The target is deoxyribodipyrimidine photo-lyase from Corynebacterium.

Target sequence: MTTGPATTLVWFRDDLRLADNAALQWAAQRGQVIAVVIDEDAAATGARPRGAAASWWRDRSLSQLSGRLLDHGVRLLHLAGDPVEIMTTLPGILDVDAVVWNRRYEEPLRAVDRRVKDILQGGGNEVHSFPGHLLTEPWQVTTGEGRPYRVFTPYS

Starting binder: QLARLSMVFGGSFDPKRFKKIFENFIKRARKEGADEEDIKELEKIYEENPDDPEKVLYYMIKLYRKL

This is the structural model for those sequences.
């Protein structure tokens, strides 16, 4: 039999949490989850490198997420490099059925995501992205009707 | 939301699963004509790093992109 539970690769970026996480929820409801986070090479993406303070907060968030995922039997794979290279090869290496993430809205990171999605879908992979949240900077979000609102959720 | 409260993750990335992933990868790499010396180096990395799948995956990705 070629069928077992579906396996979904969840690509964590700035949404380092289990709660209120649409991509993770979708993946968990389908079956098995493989979780990955990437220390993205800024030279490869064109993004600005993180500063020391932002890196420190991210490292703390990753440690907490890793522990919580492990409590659910999910190992968080922590890779480094070009996210396009990694995410366009990793699904085939891992033989996953789908790849999912919650959208991030900053250029050039949106361009990275579009390229990953285009390549994966062009190769026949099931890919879904979900509306994202701005959990670390609660003063920046609008709803698309011009009404600003704030969303702030602790990383824990 | 009930899905949030009752979410059950499957055990998804354990040593048994990674071993199968690795062995299948090696079979595919040989079938696709990968350099046998590169394969031997990757097998050594796998054997020497039983608790570091991230390191092994790094080298699997590099070999995969040569194919």
């Amino acid at each position: 039999m070629t069928t077992g539970p579906a396996t979904t690769l969840v690509w964590f970026r700035d949404d380092l949490r289990l709660a209120d996480n649409a991509a993770l929820q979708w993946a968990a409801q389908r079956g098995q989850v493989i979780a990955v986070v990437i220390d993205e090479d800024a030279a490869a993406t064109g993004a600005r490198p993180r500063g020391a303070a932002a890196s420190w907060w991210r490292d703390r968030s990753l440690s907490q997420l890793s522990g919580r995922l492990l409590d659910h039997g999910v190992r968080l794979l922590h890779l480094a490099g070009d996210p396009v290279e990694i995410m366009t090869t990793l699904p085939g290496i891992l033989d996953v059925d789908a790849v999912v993430w919650n959208r991030r809205y900053e250029e050039p990171l949106r361009a990275v995501d579009r390229r990953v999605k285009d390549i994966l879908q062009g190769g026949g992979n099931e890919v879904h992205s979900f509306p994202g949240h701005l959990l670390t900077e609660p003063w920046q979000v609008t709803t698309g009707e011009g009404r600003p609102y704030r969303v702030f959720t602790p990383y824990s | 939301q009930l899905a949030r409260l009752s979410m059950v993750f499957g055990g998804s990335f354990d040593p048994k699963r990674f071993k199968k992933i690795f062995e299948n990868f090696i079979k595919r790499a040989r079938k696709e004509g990968a350099d046998e010396e590169d394969i031997k180096e990757l097998e050594k990395i796998y054997e020497e790093n039983p608790d570091d799948p991230e390191k092994v995956l790094y080298y699997m990705i590099k070999l995969y992109r040569k194919l």

All structures and binding effects here are model predictions, and experiments might show something different.

## Round 1

What do F9P and R65L do to the starting binder?

Together they are predicted to be beneficial, and both carry forward. The binder's loop residue 9 stops touching target L24, A28, H72 and V74, but binder L5 now packs against L18, L24 and A28. In helix 3, L65 gives up arginine's salt bridge to target E85 while still packing against E85 and T89. Neither mutation can be credited alone.

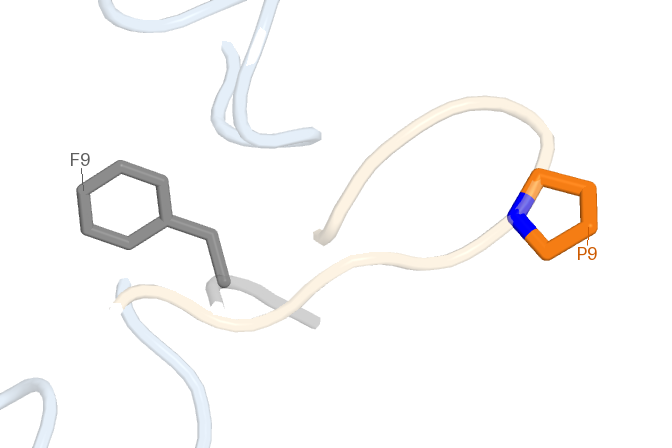
F9P, with the old binder overlaid on the new pose, the old side chain gray and the new orange; target residues, blue in close-ups, are too distant to appear. In every panel, a dashed line is a polar contact in that particular model; only those that persist from model to model count as bonds in the text.

## Round 2

How does the best design so far respond to F25H and E54D?

Predicted affinity is much lower. Binder H25 still packs against target I93, though it is more polar than phenylalanine. In helix 3, D54 keeps its hydrogen bond to the target's H78 backbone but loses the R75 salt bridge and L79 contact, plausibly because aspartate is shorter.

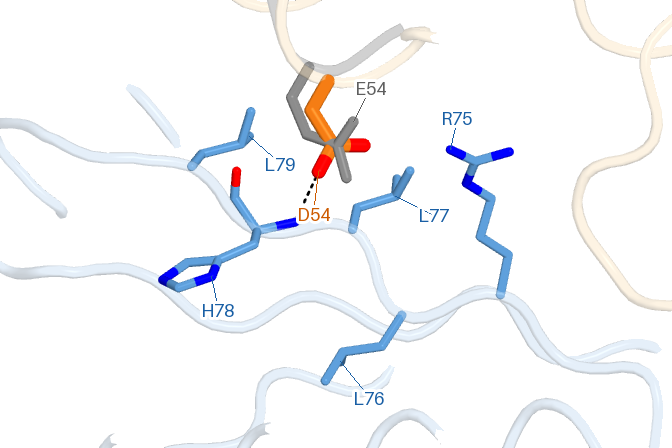
E54D beside target R75 through L79.

## Round 3

What follows from L5I, R28P and E54S?

The combination is computed to be strongly unfavorable. The pose shifts, and binder I5 and P28 make no lasting target contact. S54 holds target H78 but cannot supply a charge for R75. Proline may also disturb helix 1.

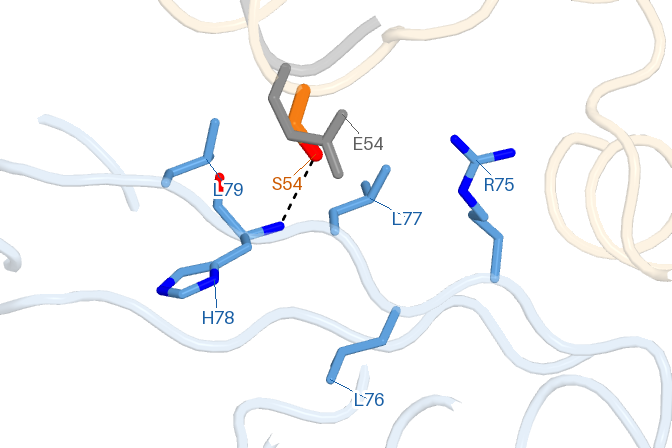
E54S with target R75 through L79.

## Round 4

How do L5E, R17S and I61D fare?

They are predicted to be highly deleterious, and the binder shifts. Its E5 loses leucine's packing, and S17 loses arginine's hydrogen bonds to target T7 and Q32. D61 trades packing against target I86 and I93 for a hydrogen bond to T89, bringing its negative charge near E85, which probably repels it.

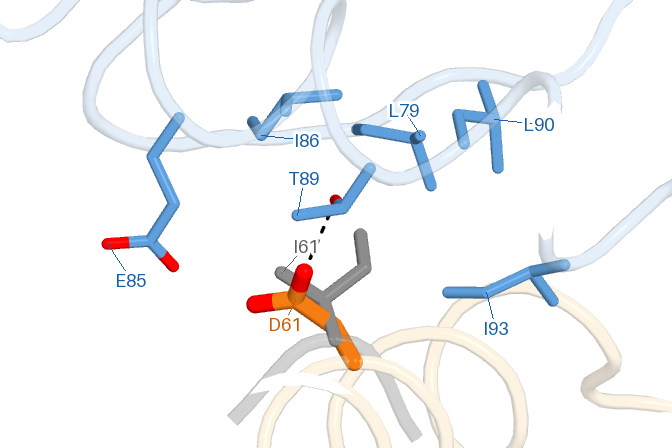
I61D among target E85, I86, T89 and I93.

## Round 5

What is the effect of F25L with Y58W?

The pair is computed to be very unfavorable, and no reliable pose emerges. Binder F25 previously rested against target I93, while Y58 only grazed A80. Leucine may cover I93 less well, or tryptophan may be hard to accommodate, but neither idea can be checked without a pose.

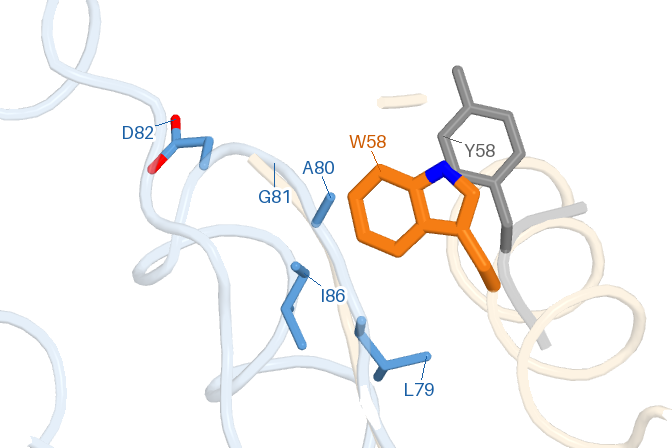
Y58W overlaid on the earlier pose, near target L79, A80 and I86.

## Round 6

Where do R4S, L5A and I21M take predicted affinity?

It is lower. Binder position 4 has no persistent contact before or after. A5 loses leucine's packing, although binder L2 picks up target L18 and L24. In helix 1, M21 keeps target L94 but loses I93, suggesting that branched isoleucine fits this hydrophobic pair better.

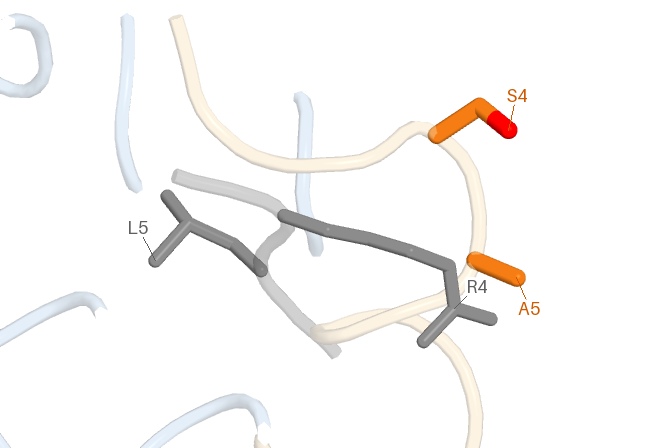
L5A and R4S, with the old binder overlaid on the new pose and no target residue near enough to draw.

## Round 7

What about A3P, R4H and L5A?

The set is predicted to be neutral and is not kept. Binder position 3 moves from target Q25 to A28, H4 and A5 make no sustained contact, and L2 gains target H72. The N-terminal loop seems adaptable, and L5's packing appears dispensable.

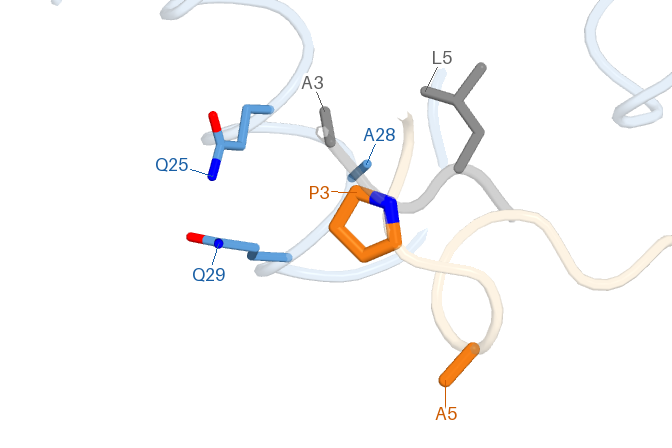
L5A and A3P near target Q25, A28 and Q29, with the old binder overlaid on the new pose.

## Round 8

What happens with Y58F and I61L?

Predicted affinity falls sharply, and the binder cannot be placed with confidence. Its Y58, which only brushed target A80, loses a hydroxyl. I61, which packed against target I86 and I93, changes its branching. Shape may matter at 61, but the earlier contacts do not explain so large an effect.

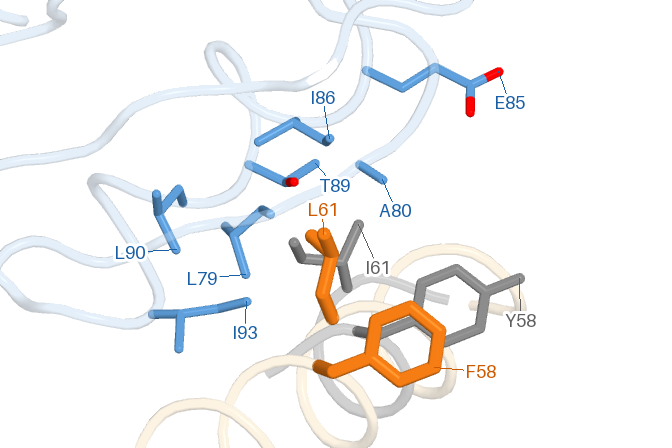
I61L and Y58F near target A80, I86 and I93.

## Round 9

How does the binder take R17N, I21F and Y64F?

These mutations are predicted to be strongly deleterious, leaving no dependable pose. Binder R17 had hydrogen-bonded to target T7 and Q32, I21 had packed against I93 and L94, and Y64 against T89 and I93. Asparagine's shorter reach, the added bulk at 21 or the missing hydroxyl at 64 could each contribute.

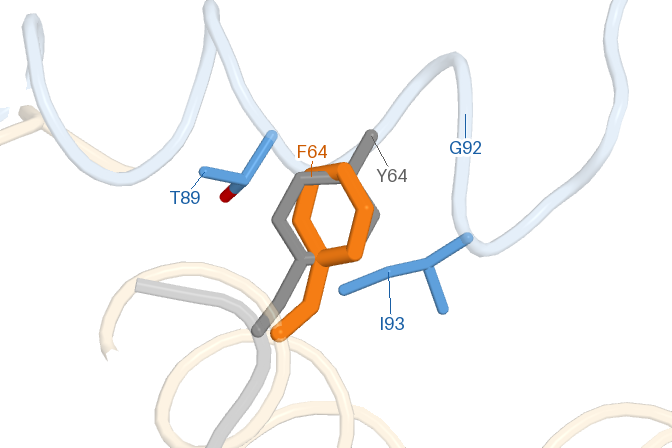
Y64F overlaid on the earlier pose, beside target T89, G92 and I93.

## Round 10

What comes of L2I, R28Y and E54M?

The result is computed to be far less favorable, with a different pose. Binder position 2 moves from target A19 to S66 and H78, and Y28 loses arginine's faint contact with G92. Uncharged M54 leaves the target's R75 to L79 stretch for T89, suggesting that glutamate helps set the binder's orientation.

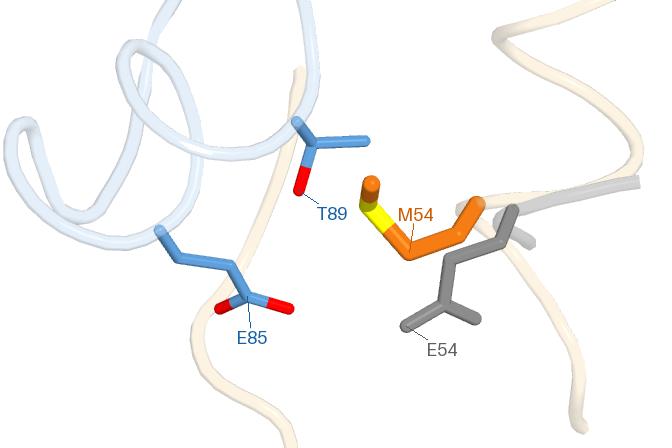
E54M near target E85 and T89, with the old binder overlaid on the new pose.

## Round 11

What do S12G and L57Y bring?

Predicted affinity is far lower, and the pose is uncertain. Binder S12 had hydrogen-bonded to the target backbone at V33 and G73; glycine removes its hydroxyl and may loosen the loop. In helix 3, L57 had packed against target L77, where tyrosine may be too large.

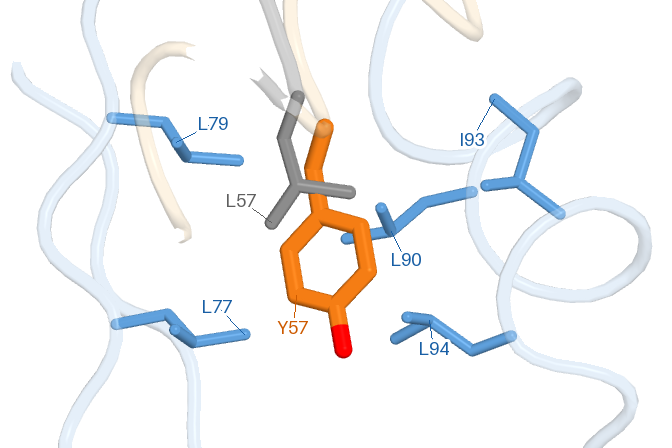
L57Y overlaid on the earlier pose, among target L77, L90, I93 and L94.

## Round 12

How do I61Q and K62Y affect the best design so far?

They are computed to be markedly unfavorable. In a shifted pose, binder Q61 leaves target I86 and I93, packs against L77 and hydrogen-bonds to the L76 backbone. Y62 loses lysine's salt bridge to target E85. A polar amide probably suits the hydrophobic site at 61 poorly.

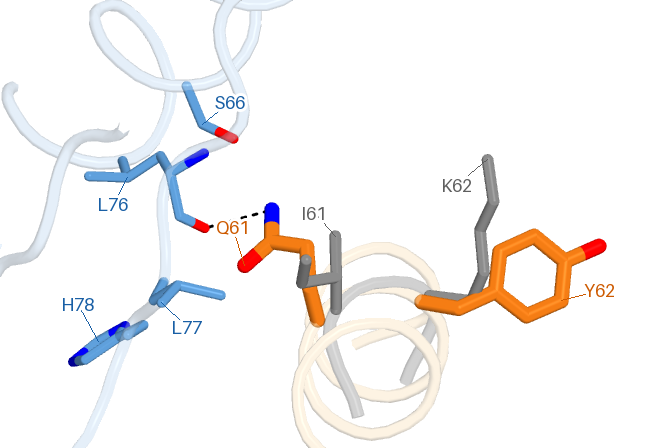
I61Q and K62Y near target S66, L76, L77 and H78, with the old binder overlaid on the new pose.

## Round 13

What results from A3P, L57A and L65S?

The trio is predicted to be severely deleterious, with no trustworthy pose. Binder A3 had touched target Q25, L57 had touched L77, and L65 had touched E85 and T89. Since A3P was tolerated in round 7, stripping hydrophobic surface from helix 3 is the likelier cause.

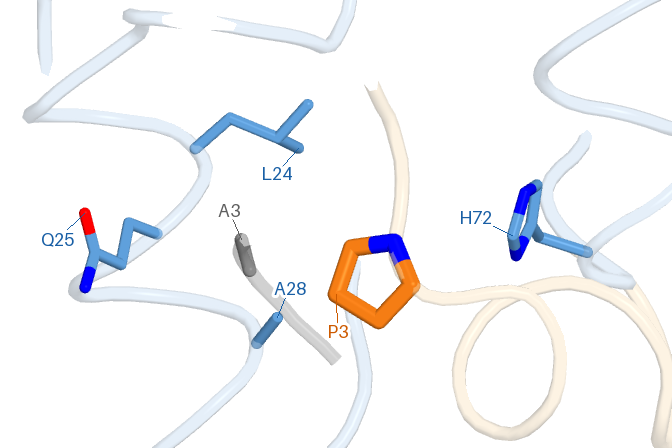
A3P overlaid on the earlier pose, near target L24, Q25, A28 and H72.

## Round 14

Which way do S6E, S12A and E54S move predicted affinity?

They lower it. Binder position 6 swaps a glancing contact with target G31 for one with H72. A12 packs against target Q32 and I34 but loses serine's hydrogen bonds. S54 retains only its bond to the target's H78 backbone. The new packing apparently cannot offset these losses.

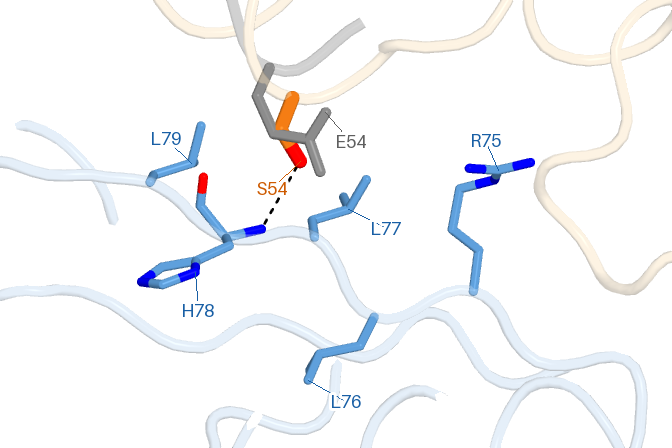
E54S alongside target R75 through L79.

## Round 15

What is the outcome of R17N with K62F?

The pair is computed to be unfavorable. Binder N17 loses the hydrogen bonds to target T7 and Q32, probably for lack of reach, and F62 cannot form a salt bridge with E85. Binder Y58 gains contacts with target L79 and A80, while I21 loses I93.

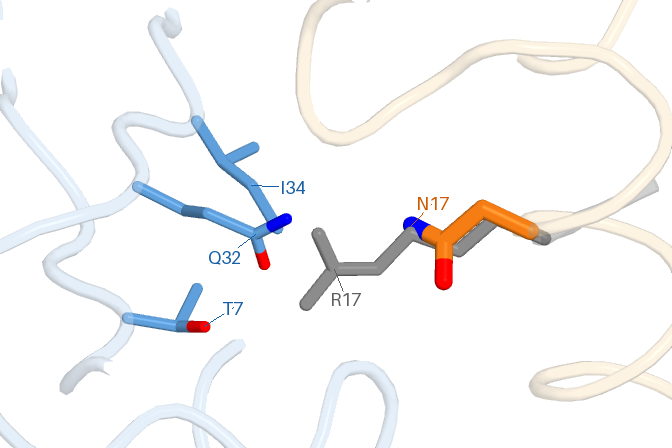
R17N with target T7, Q32 and I34.

## Round 16

What happens when I61F joins L65W?

Predicted affinity drops steeply, and no convincing pose is found. Binder I61 had fitted against target I86 and I93, and L65 against E85 and T89. Aromatic rings on successive turns of helix 3 may crowd that target helix.

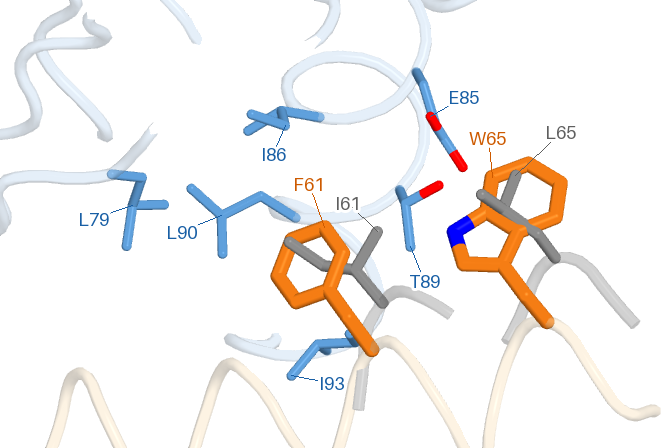
I61F and L65W facing target E85, I86, T89 and I93.

## Round 17

How do L5D, F13L and N49H fare together?

They are predicted to be beneficial, and all are kept. Binder D5 gives up leucine's packing, and position 49 makes no lasting contact either way. L13 keeps target R75 and L77 but releases I34 and L94. Binder P53 gains target L77 and L57 gains L90, while K62's salt bridge disappears. The smaller L13 may let helix 3 settle closer, though no mutation is tested alone.

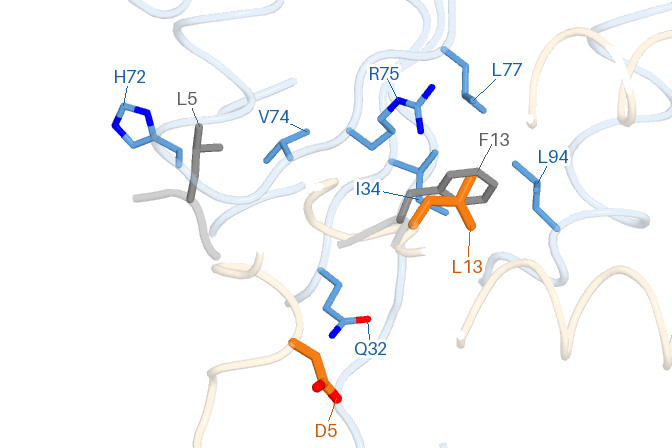
F13L and L5D with target residues including I34, H72, R75, L77 and L94.

## The resulting design

The best design overall comes from round 17. It carries L5D, F9P, F13L, N49H and R65L, with higher predicted affinity than the starting binder and a confidently modelled interface.

Final binder: QLARDSMVPGGSLDPKRFKKIFENFIKRARKEGADEEDIKELEKIYEEHPDDPEKVLYYMIKLYLKL

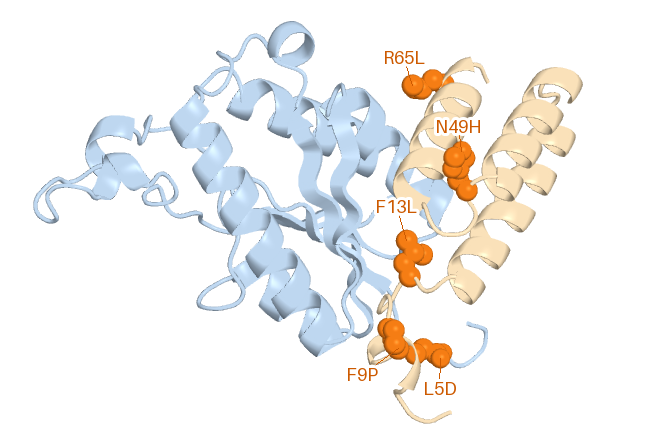
The final complex, with the target pale blue, the binder pale orange and side chains that differ from the start as orange spheres.

## What this target wants

Because mutations always came in groups, preferences at single positions are inferences. The predictions favor hydrophobic coverage of target L77 and the helical surface from I86 to L94. Binder L13, P53 and L57 cover L77, while I21, F25, M60, I61, Y64 and L65 line the helical surface. Medium-sized aliphatic side chains appear to suit 13, 21, 57, 61 and 65, with aromatics retained at 25 and 64.

They also favor well-placed polar groups: glutamate at binder 54 for target R75 and the H78 backbone, long arginine at 17 for T7 and Q32, and serine at 12 for the backbone around V33, G73 and R75.

The predictions argue against shortening or neutralizing binder E54 or R17, removing S12's hydroxyl, making 61 polar, shrinking 57 or 65, or putting aromatic rings at 57, 61 or 65. Packing by binder positions 5 and 9 and salt bridges to target E85 appear dispensable.